Scientist: How does an antibody grip a helical surface where greasy methionines lie among charged and polar side chains? That is the problem on the REM-1 domain of zebrafish serine/threonine-protein kinase N2.

The target sequence is: DTPKSETRMSTNSNRLAALKKQADIELKVKQGAEDMIQMYSNGSSKDRKLLAAAQQMLQDSKTKIEFIRMQILKASQTSEI

The starting antibody Fv is: VH: QVQLQESGPGLVKPSETLSLTCTVSGFSIRESVLHWVRQAPGKGLEWLGVIFFKGLTNYNTPFTSRLTISVDTSKNQFSLKLSSVTAADTAVYYCARQRHGPLDHWGQGTLVTVSS VL: EIVLTQSPDFQSVTPKEKVTITCRASQSVGSNLHWYQQKPDQSPKLLIKHASTLQSGIPSRFSGSGSGTDFTLTINSLEAEDAATYYCQQNYSVPLTFGQGTKLEIK

Backbone model:
Amino acid sequence: DTPKSETRMSTNSNRLAALKKQADIELKVKQGAEDMIQMYSNGSSKDRKLLAAAQQMLQDSKTKIEFIRMQILKASQTSEI
Amino acid sequence: QVQLQESGPGLVKPSETLSLTCTVSGFSIRESVLHWVRQAPGKGLEWLGVIFFKGLTNYNTPFTSRLTISVDTSKNQFSLKLSSVTAADTAVYYCARQRHGPLDHWGQGTLVTVSS
Amino acid sequence: EIVLTQSPDFQSVTPKEKVTITCRASQSVGSNLHWYQQKPDQSPKLLIKHASTLQSGIPSRFSGSGSGTDFTLTINSLEAEDAATYYCQQNYSVPLTFGQGTKLEIK
């Protein structure tokens, strides 16, 4: 039961908080892919398919992080107005 | 608070399948590299396997034919199935989270006894 | 598979003394070696990560050193609550492996 004016400001603040949470999650996904790459890289030669999959997940996560950071920047500029 | 908790039957008959679930809270399954480790009574720690989001897995060599680790992201759970069990599979089973190398959080462990 | 061999298997120690536990790897693991403490009927607890980094919340009397194949866990001024089994563990490569453990008891 938030006040009407707090609801409008809370909606923009909630969007920024949600974007930051999404970025935090993707950063942890990136770190997990890095852990898997490290362990597969030093394993037997039969881990090459798994290594390639982990490397793809790392690249996908990097791309998602960049996209989310751009959305955070855009939302932050709107919030300052 | 980061928490992991194992659950499942404490008694399993020989030749049957041991099935355990780890329920996690304070973090999402997607965010973490997740492991199963076991410890036979009075013995050391034995690594069973790892899973990372959507099937990046590796199983310790003695278990490759009997072990399946899977995730259910909607329930924030991951599971272990070990088929064709014998008395040698009697152990405390732990689930654990990996962050930046080490296993930084462990479940309480659950004892599974394989007995006819 | 990388074998980790701890020494000693067992040690009975006097409070306030210095304790040293070693872990030798069958091949280099760089700094990808971690130490855990396990008290009776409890799950393992992370003490030292990456050979020498103290985990948050762990008392400063615990320290780790080494790289490559030779690693040491040190407890400076042992306390009664430090009675436990200690394990080293490598994550340099799959399969992950643990040392056989070192049990410390208090005299």

Colleague: It has to cover the nonpolar patch while accommodating the charges around it. Every structure and binding outcome here is a computational prediction, with nothing measured. Numbering is sequential along each chain, not by an antibody scheme. Binder residues carry VH or VL, and unprefixed residues are the target's.

Scientist: Judge the variant with VH F53H and VH H100R: does binding drop?

Colleague: No, predicted binding climbs. VH H53 rests against M57 as the phenylalanine did. VH R100 keeps the contact with Q31 and the backbone hydrogen bond to D35, but loses the histidine's hydrogen bond to Q31. These contacts don't explain the gain. Both substitutions carry forward.

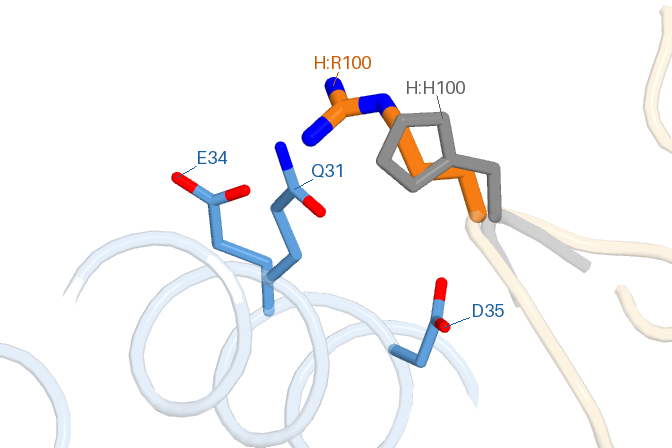
VH H100R near target Q31, E34 and D35, with the old side chain gray, the new one orange and target residues blue. In every panel, a dashed line is a polar contact in that particular model; only those that persist from model to model count as bonds in the text.

Scientist: Would VH R30G with VL Y92N help or hurt?

Colleague: Neither, really, in the prediction. Removing VH R30 costs a salt bridge with E26 but also takes a positive charge away from K64, so the effects may cancel. VL N92 keeps the backbone hydrogen bond to Q38 and lets go of N42. The pair is not kept.

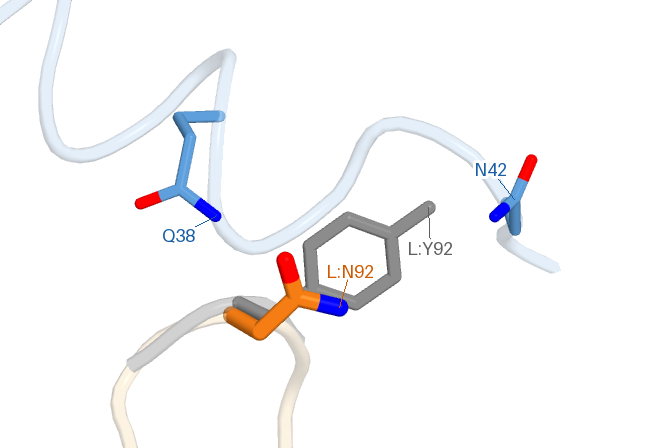
VL Y92N beside target Q38 and N42.

Scientist: Do VL Y92Q, VL V94W and VL L96M give the target a stronger partner than the best design so far?

Colleague: No, a far weaker one is predicted. VL Q92 and VL M96 preserve the old contacts. VL W94 spreads across M36, M39 and Y40, but loses the valine's backbone-to-backbone hydrogen bond with M39. The tryptophan may fit poorly, though this trial doesn't isolate it. All three are dropped.

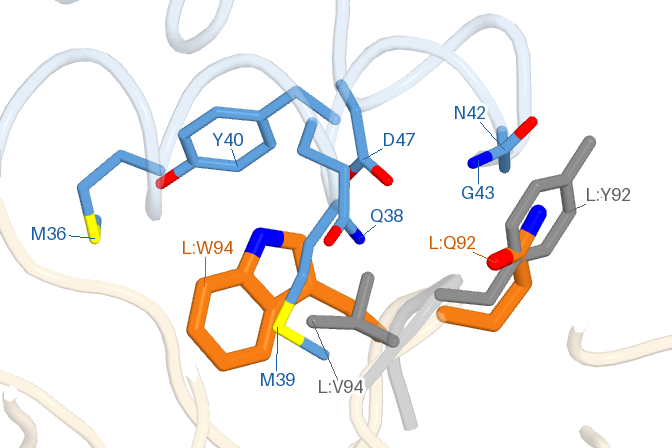
VL Y92Q and VL V94W with target M36, Q38, M39, Y40 and N42.

Scientist: Tell me whether the variant with VH G55W and VL V94Y gains or loses affinity.

Colleague: Neither; computed affinity is about unchanged. VH W55 reaches A53, where glycine only grazed L50. VL Y94 covers M36, M39 and Y40 and gives up the same backbone bond as tryptophan, so losing that bond need not be costly. Neither substitution stays.

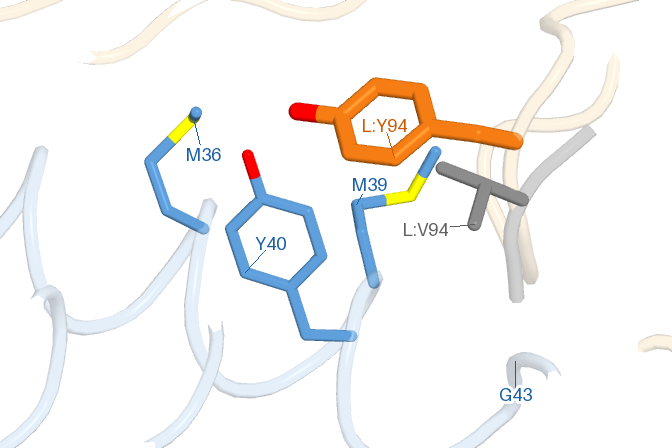
VL V94Y among target M36, M39, Y40 and G43.

Scientist: Does combining VH N58G, VH Q98M and VL Y92N improve binding, or is it a liability?

Colleague: It improves predicted binding. VH M98 retains the glutamine's contact with D35 and adds M39, plausibly a good match of two flexible, nonpolar side chains. VH position 58 still only skims the target, VL N92 releases N42, and VH E31 gains a salt bridge with K28. No substitution can take sole credit, and all three carry forward.

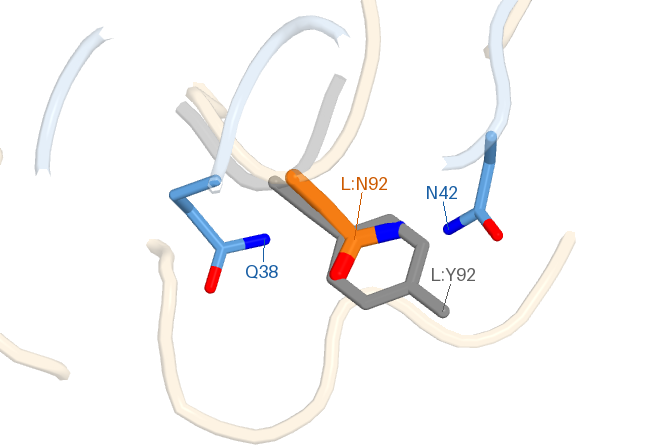
VL Y92N with target Q38 and N42.

Scientist: Judge VH V50M, VH G58K and VL V94N together: does binding drop?

Colleague: No, it holds steady in the model. VH M50 adds M39 to its M36 contact, VH K58 forms a salt bridge with D47, and VL N94 hydrogen-bonds to the backbone of M39 but leaves Y40. Losses elsewhere, including the salt bridge from VH E31 to K28, may offset the gains. None is kept.

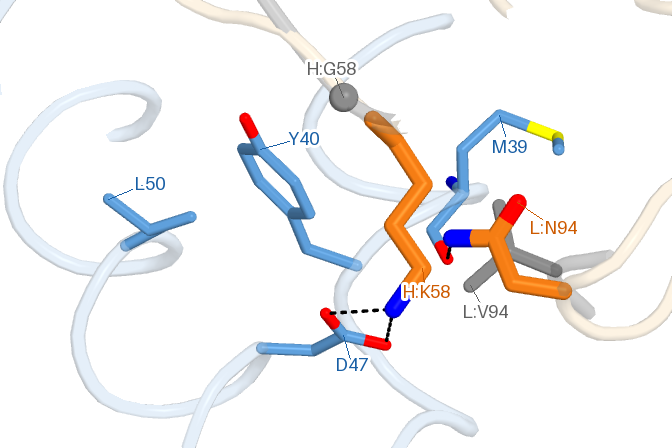
VL V94N and VH G58K near target M39, Y40, D47 and L50.

Scientist: Would VH V33K with VL V94L help or hurt the interaction?

Colleague: Probably hurt, though the prediction is uncertain. VL L94 keeps the valine's contacts. VH K33 leaves G32 and forms a salt bridge with D35, but lies against M36 and M39. Sheltering a charge beside methionines may cost more than the bridge repays. Both are set aside.

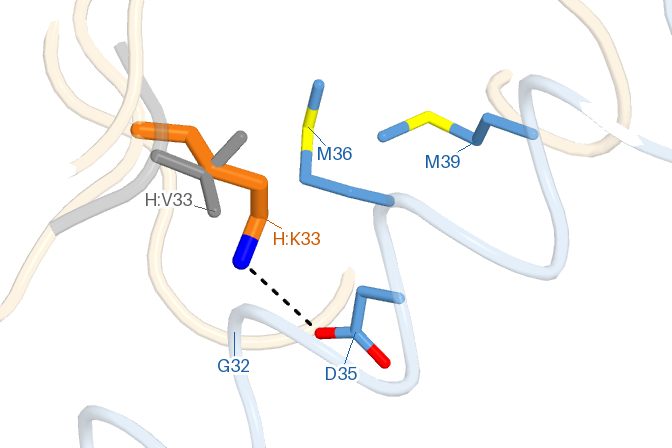
VH V33K with target G32, D35, M36 and M39.

Scientist: Do VH E31I and VH F52M make a stronger partner than the best design so far?

Colleague: No, an equivalent one, as modelled. VH I31 trades the K28 salt bridge for nonpolar contact along I25, K28 and V29. VH M52 still covers G32, A33, M36 and M57, missing only V29, which suggests methionine can do much of the ring's job. Neither is adopted.

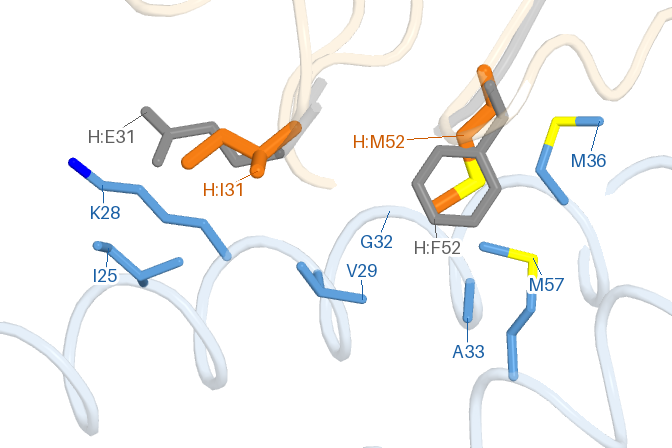
VH F52M and VH E31I with target I25, K28, V29, G32, A33, M36 and M57.

Scientist: Tell me whether VH R30L with VH E31H gains or loses affinity.

Colleague: Neither; expected affinity stays about level. VH position 30 goes from brushing V29 to having no stable contact. VH H31 exchanges K28 and its salt bridge for I25 and V29, apparently an even trade. The best design so far stands.

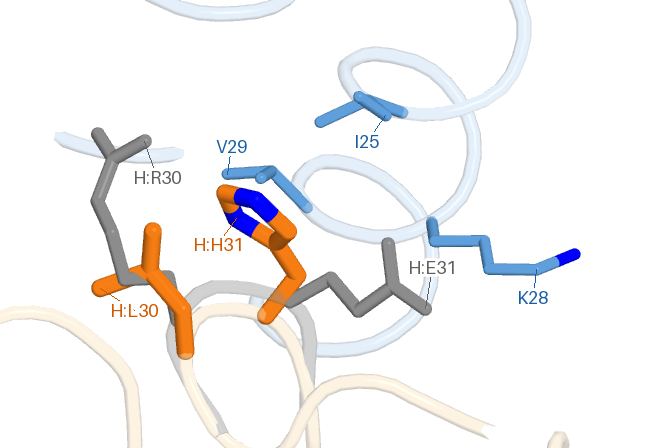
VH E31H and VH R30L near target I25, K28 and V29.

Scientist: Does VH H53L with VL V94M improve binding, or is it a liability?

Colleague: It's a predicted liability. VH L53 holds M57 but loses the histidine's contact with V29, while VL M94 keeps the valine's partners. A flat ring may span V29 and M57 better, but either substitution could be responsible. Both are dropped.

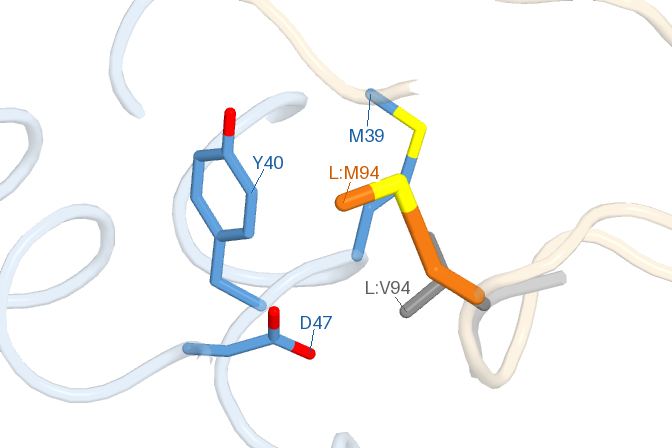
VL V94M beside target M39, Y40 and D47.

Scientist: Judge the variant with VH G58D and VL V94A: does binding drop?

Colleague: Yes, computed binding drops. Where glycine hardly reached the target, VH D58 meets L50 and hydrogen-bonds to Y40, but it brings a negative charge close to D47. VL A94 keeps the backbone bond with M39 yet no longer nestles against that residue. Repulsion and lost packing may both contribute, and neither substitution stays.

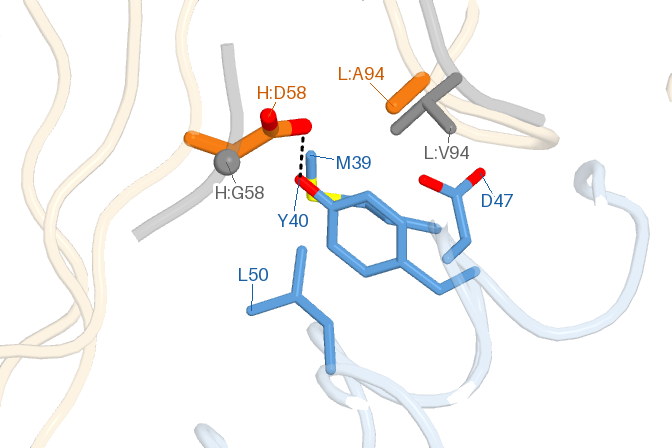
VL V94A and VH G58D with target M39, Y40, D47 and L50.

Scientist: Would VH V33I with VH F52H help or hurt?

Colleague: Hurt, according to the prediction. VH I33 adds contact with D35, but VH H52 touches only M57, whereas phenylalanine also covered V29, G32, A33 and M36. The smaller, more polar ring seems poorly suited to that nonpolar patch. The pair is not kept.

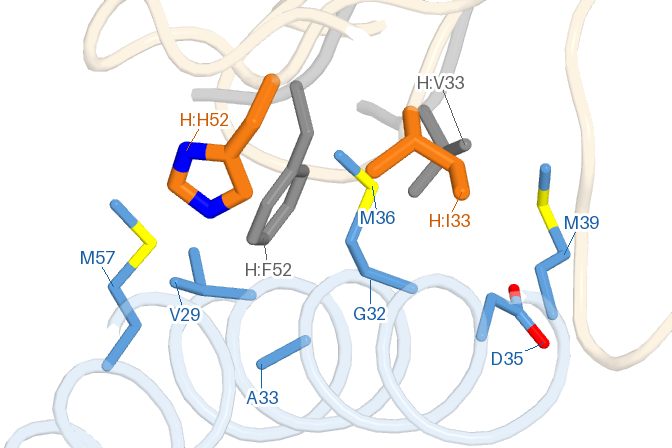
VH V33I and VH F52H with target V29, G32, A33, D35, M36 and M57.

Scientist: Do VH E31V and VH R99Q give the target a stronger partner?

Colleague: Yes, a stronger one is predicted. VH V31 gives up the salt bridge but lies against K28 and V29. VH R99 held a positive charge near K28, while neutral VH Q99 merely brushes D35. Relieving that repulsion may matter, since earlier replacements of VH E31 came with no gain, though neither substitution is tested alone. Both carry forward.

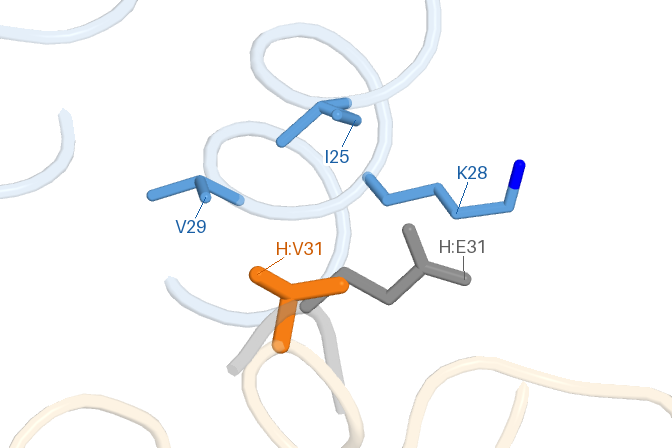
VH E31V beside target I25, K28 and V29.

Scientist: Tell me whether combining VH R30L, VH H35L and VL N32Y gains or loses affinity.

Colleague: It loses a little predicted affinity. VH R30 had hardly any contact to give up, and VL Y32 hydrogen-bonds to Q38 as the asparagine did. VH L35 loses the histidine's contact with M39, a possible source of the small cost. None is adopted.

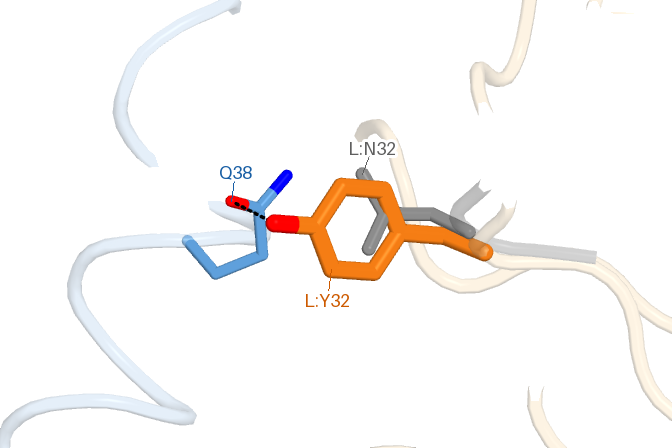
VL N32Y next to target Q38.

Scientist: Does the set of VH F52S, VH L56F and VL N92W improve binding, or is it a liability?

Colleague: It's a large liability in the model. VH S52 uncovers V29, G32 and A33, and VH F56 loses the leucine's contacts with M36 and A54. VL W92 picks up N42, but that apparently cannot make up for thinner coverage of the nonpolar center. All three are dropped.

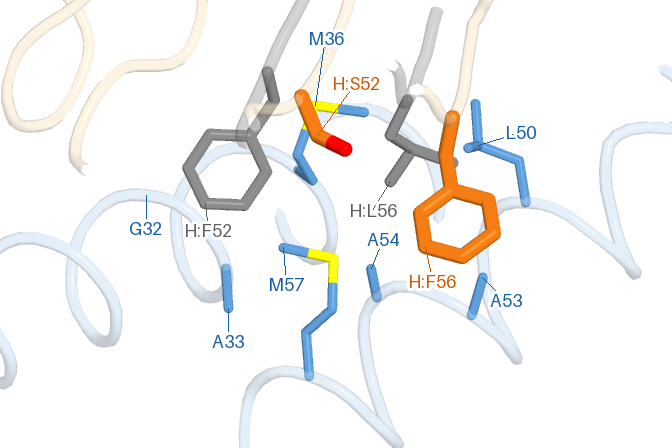
VH L56F and VH F52S with target G32, A33, M36, L50, A53, A54 and M57.

Scientist: Judge VH R30L, VH V33L and VH F52N together: does binding drop?

Colleague: Yes, predicted binding drops steeply. VH position 30 remains peripheral, and VH L33 adds D35 and M36. VH N52 retains only M57 from the phenylalanine's broad footprint, again suggesting that a small polar group cannot replace it. The best design so far is unchanged.

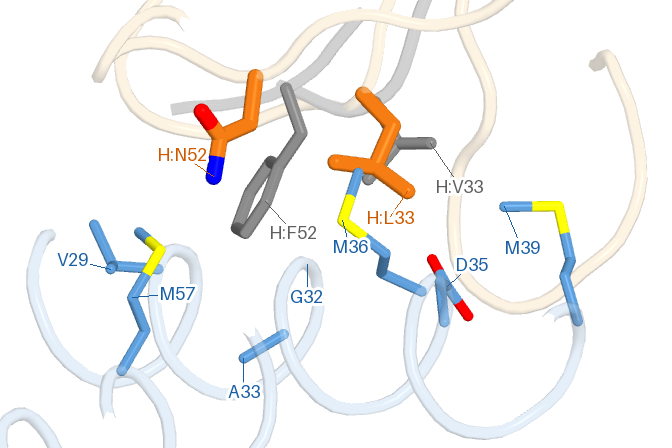
VH V33L and VH F52N with target V29, G32, A33, D35, M36 and M57.

Scientist: Would VH V31Q, VL S93I and VL V94W help or hurt?

Colleague: Hurt badly, as computed. VH Q31 adds I25, and VL I93, like the serine, scarcely meets the target. VL W94 keeps the M39 backbone bond this time and extends to D47, while VH V50, VH K54 and VH L56 lose Y40, M57 and L50 respectively. Tryptophan may disturb the neighboring fit, but the contacts don't settle it. None is kept.

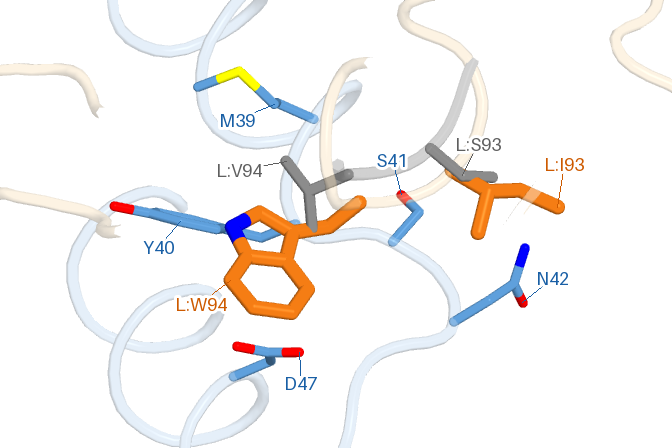
VL V94W and VL S93I near target M39, Y40, S41, N42 and D47.

Scientist: Do VL N32L and VL N92H make a stronger partner than the best design so far?

Colleague: No, the prediction is an equivalent one. VL L32 stays against Q38 without the asparagine's hydrogen bond. VL H92 preserves the bond to Q38, which comes from the binder's backbone and so can survive a change of side chain. Neither carries forward.

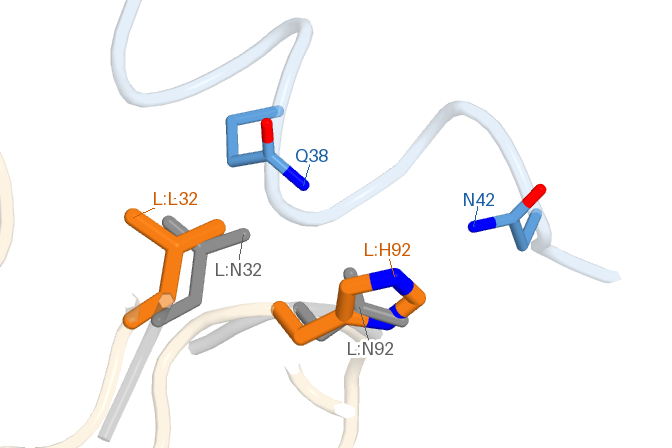
VL N92H and VL N32L beside target Q38 and N42.

Scientist: Which design comes out best overall?

Colleague: The one with VH E31V, VH F53H, VH N58G, VH Q98M, VH R99Q, VH H100R and VL Y92N. It is predicted to bind far better than the start, with a confidently modelled interface.

Its sequence is: VH: QVQLQESGPGLVKPSETLSLTCTVSGFSIRVSVLHWVRQAPGKGLEWLGVIFHKGLTGYNTPFTSRLTISVDTSKNQFSLKLSSVTAADTAVYYCARMQRGPLDHWGQGTLVTVSS VL: EIVLTQSPDFQSVTPKEKVTITCRASQSVGSNLHWYQQKPDQSPKLLIKHASTLQSGIPSRFSGSGSGTDFTLTINSLEAEDAATYYCQQNNSVPLTFGQGTKLEIK

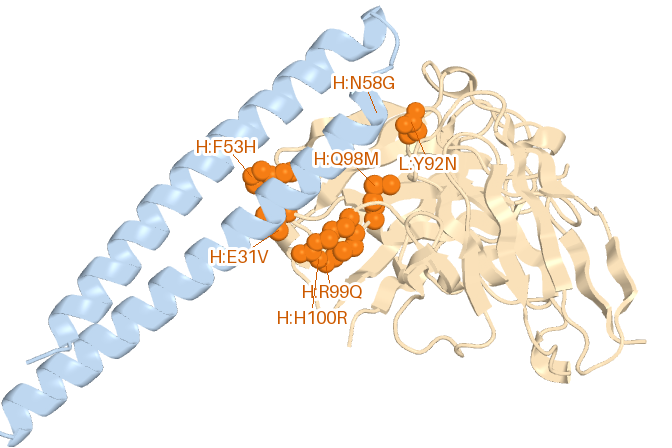
The whole final complex, with the target pale blue, the binder pale orange and side chains that differ from the start as orange spheres.

Scientist: What does this target want from a binder?

Colleague: The predictions favor a nonpolar center. VH F52 lies over the small G32 and A33 and reaches V29, M36 and M57, with VH H53 alongside, while VH L56 covers M36, L50, A53, A54 and M57. VH position 52 seems to need a sizable hydrophobic side chain, either phenylalanine or methionine. Around M39, they favor the enclosure formed by VH H35, VH M98, VL V94 and VL L96.

At the polar edge, backbone hydrogen bonds run from VH R100 and VH G101 to D35, and from VL N92 to Q38. Near K28, the favored pairing is a small hydrophobe at VH position 31 with a neutral residue at VH position 99.

The predictions argue against smaller polar residues at VH position 52 and tryptophan at VL position 94, and more tentatively against an acid near D47 or a lysine beside the methionines. These substitutions all come in combinations, so each individual preference remains an inference.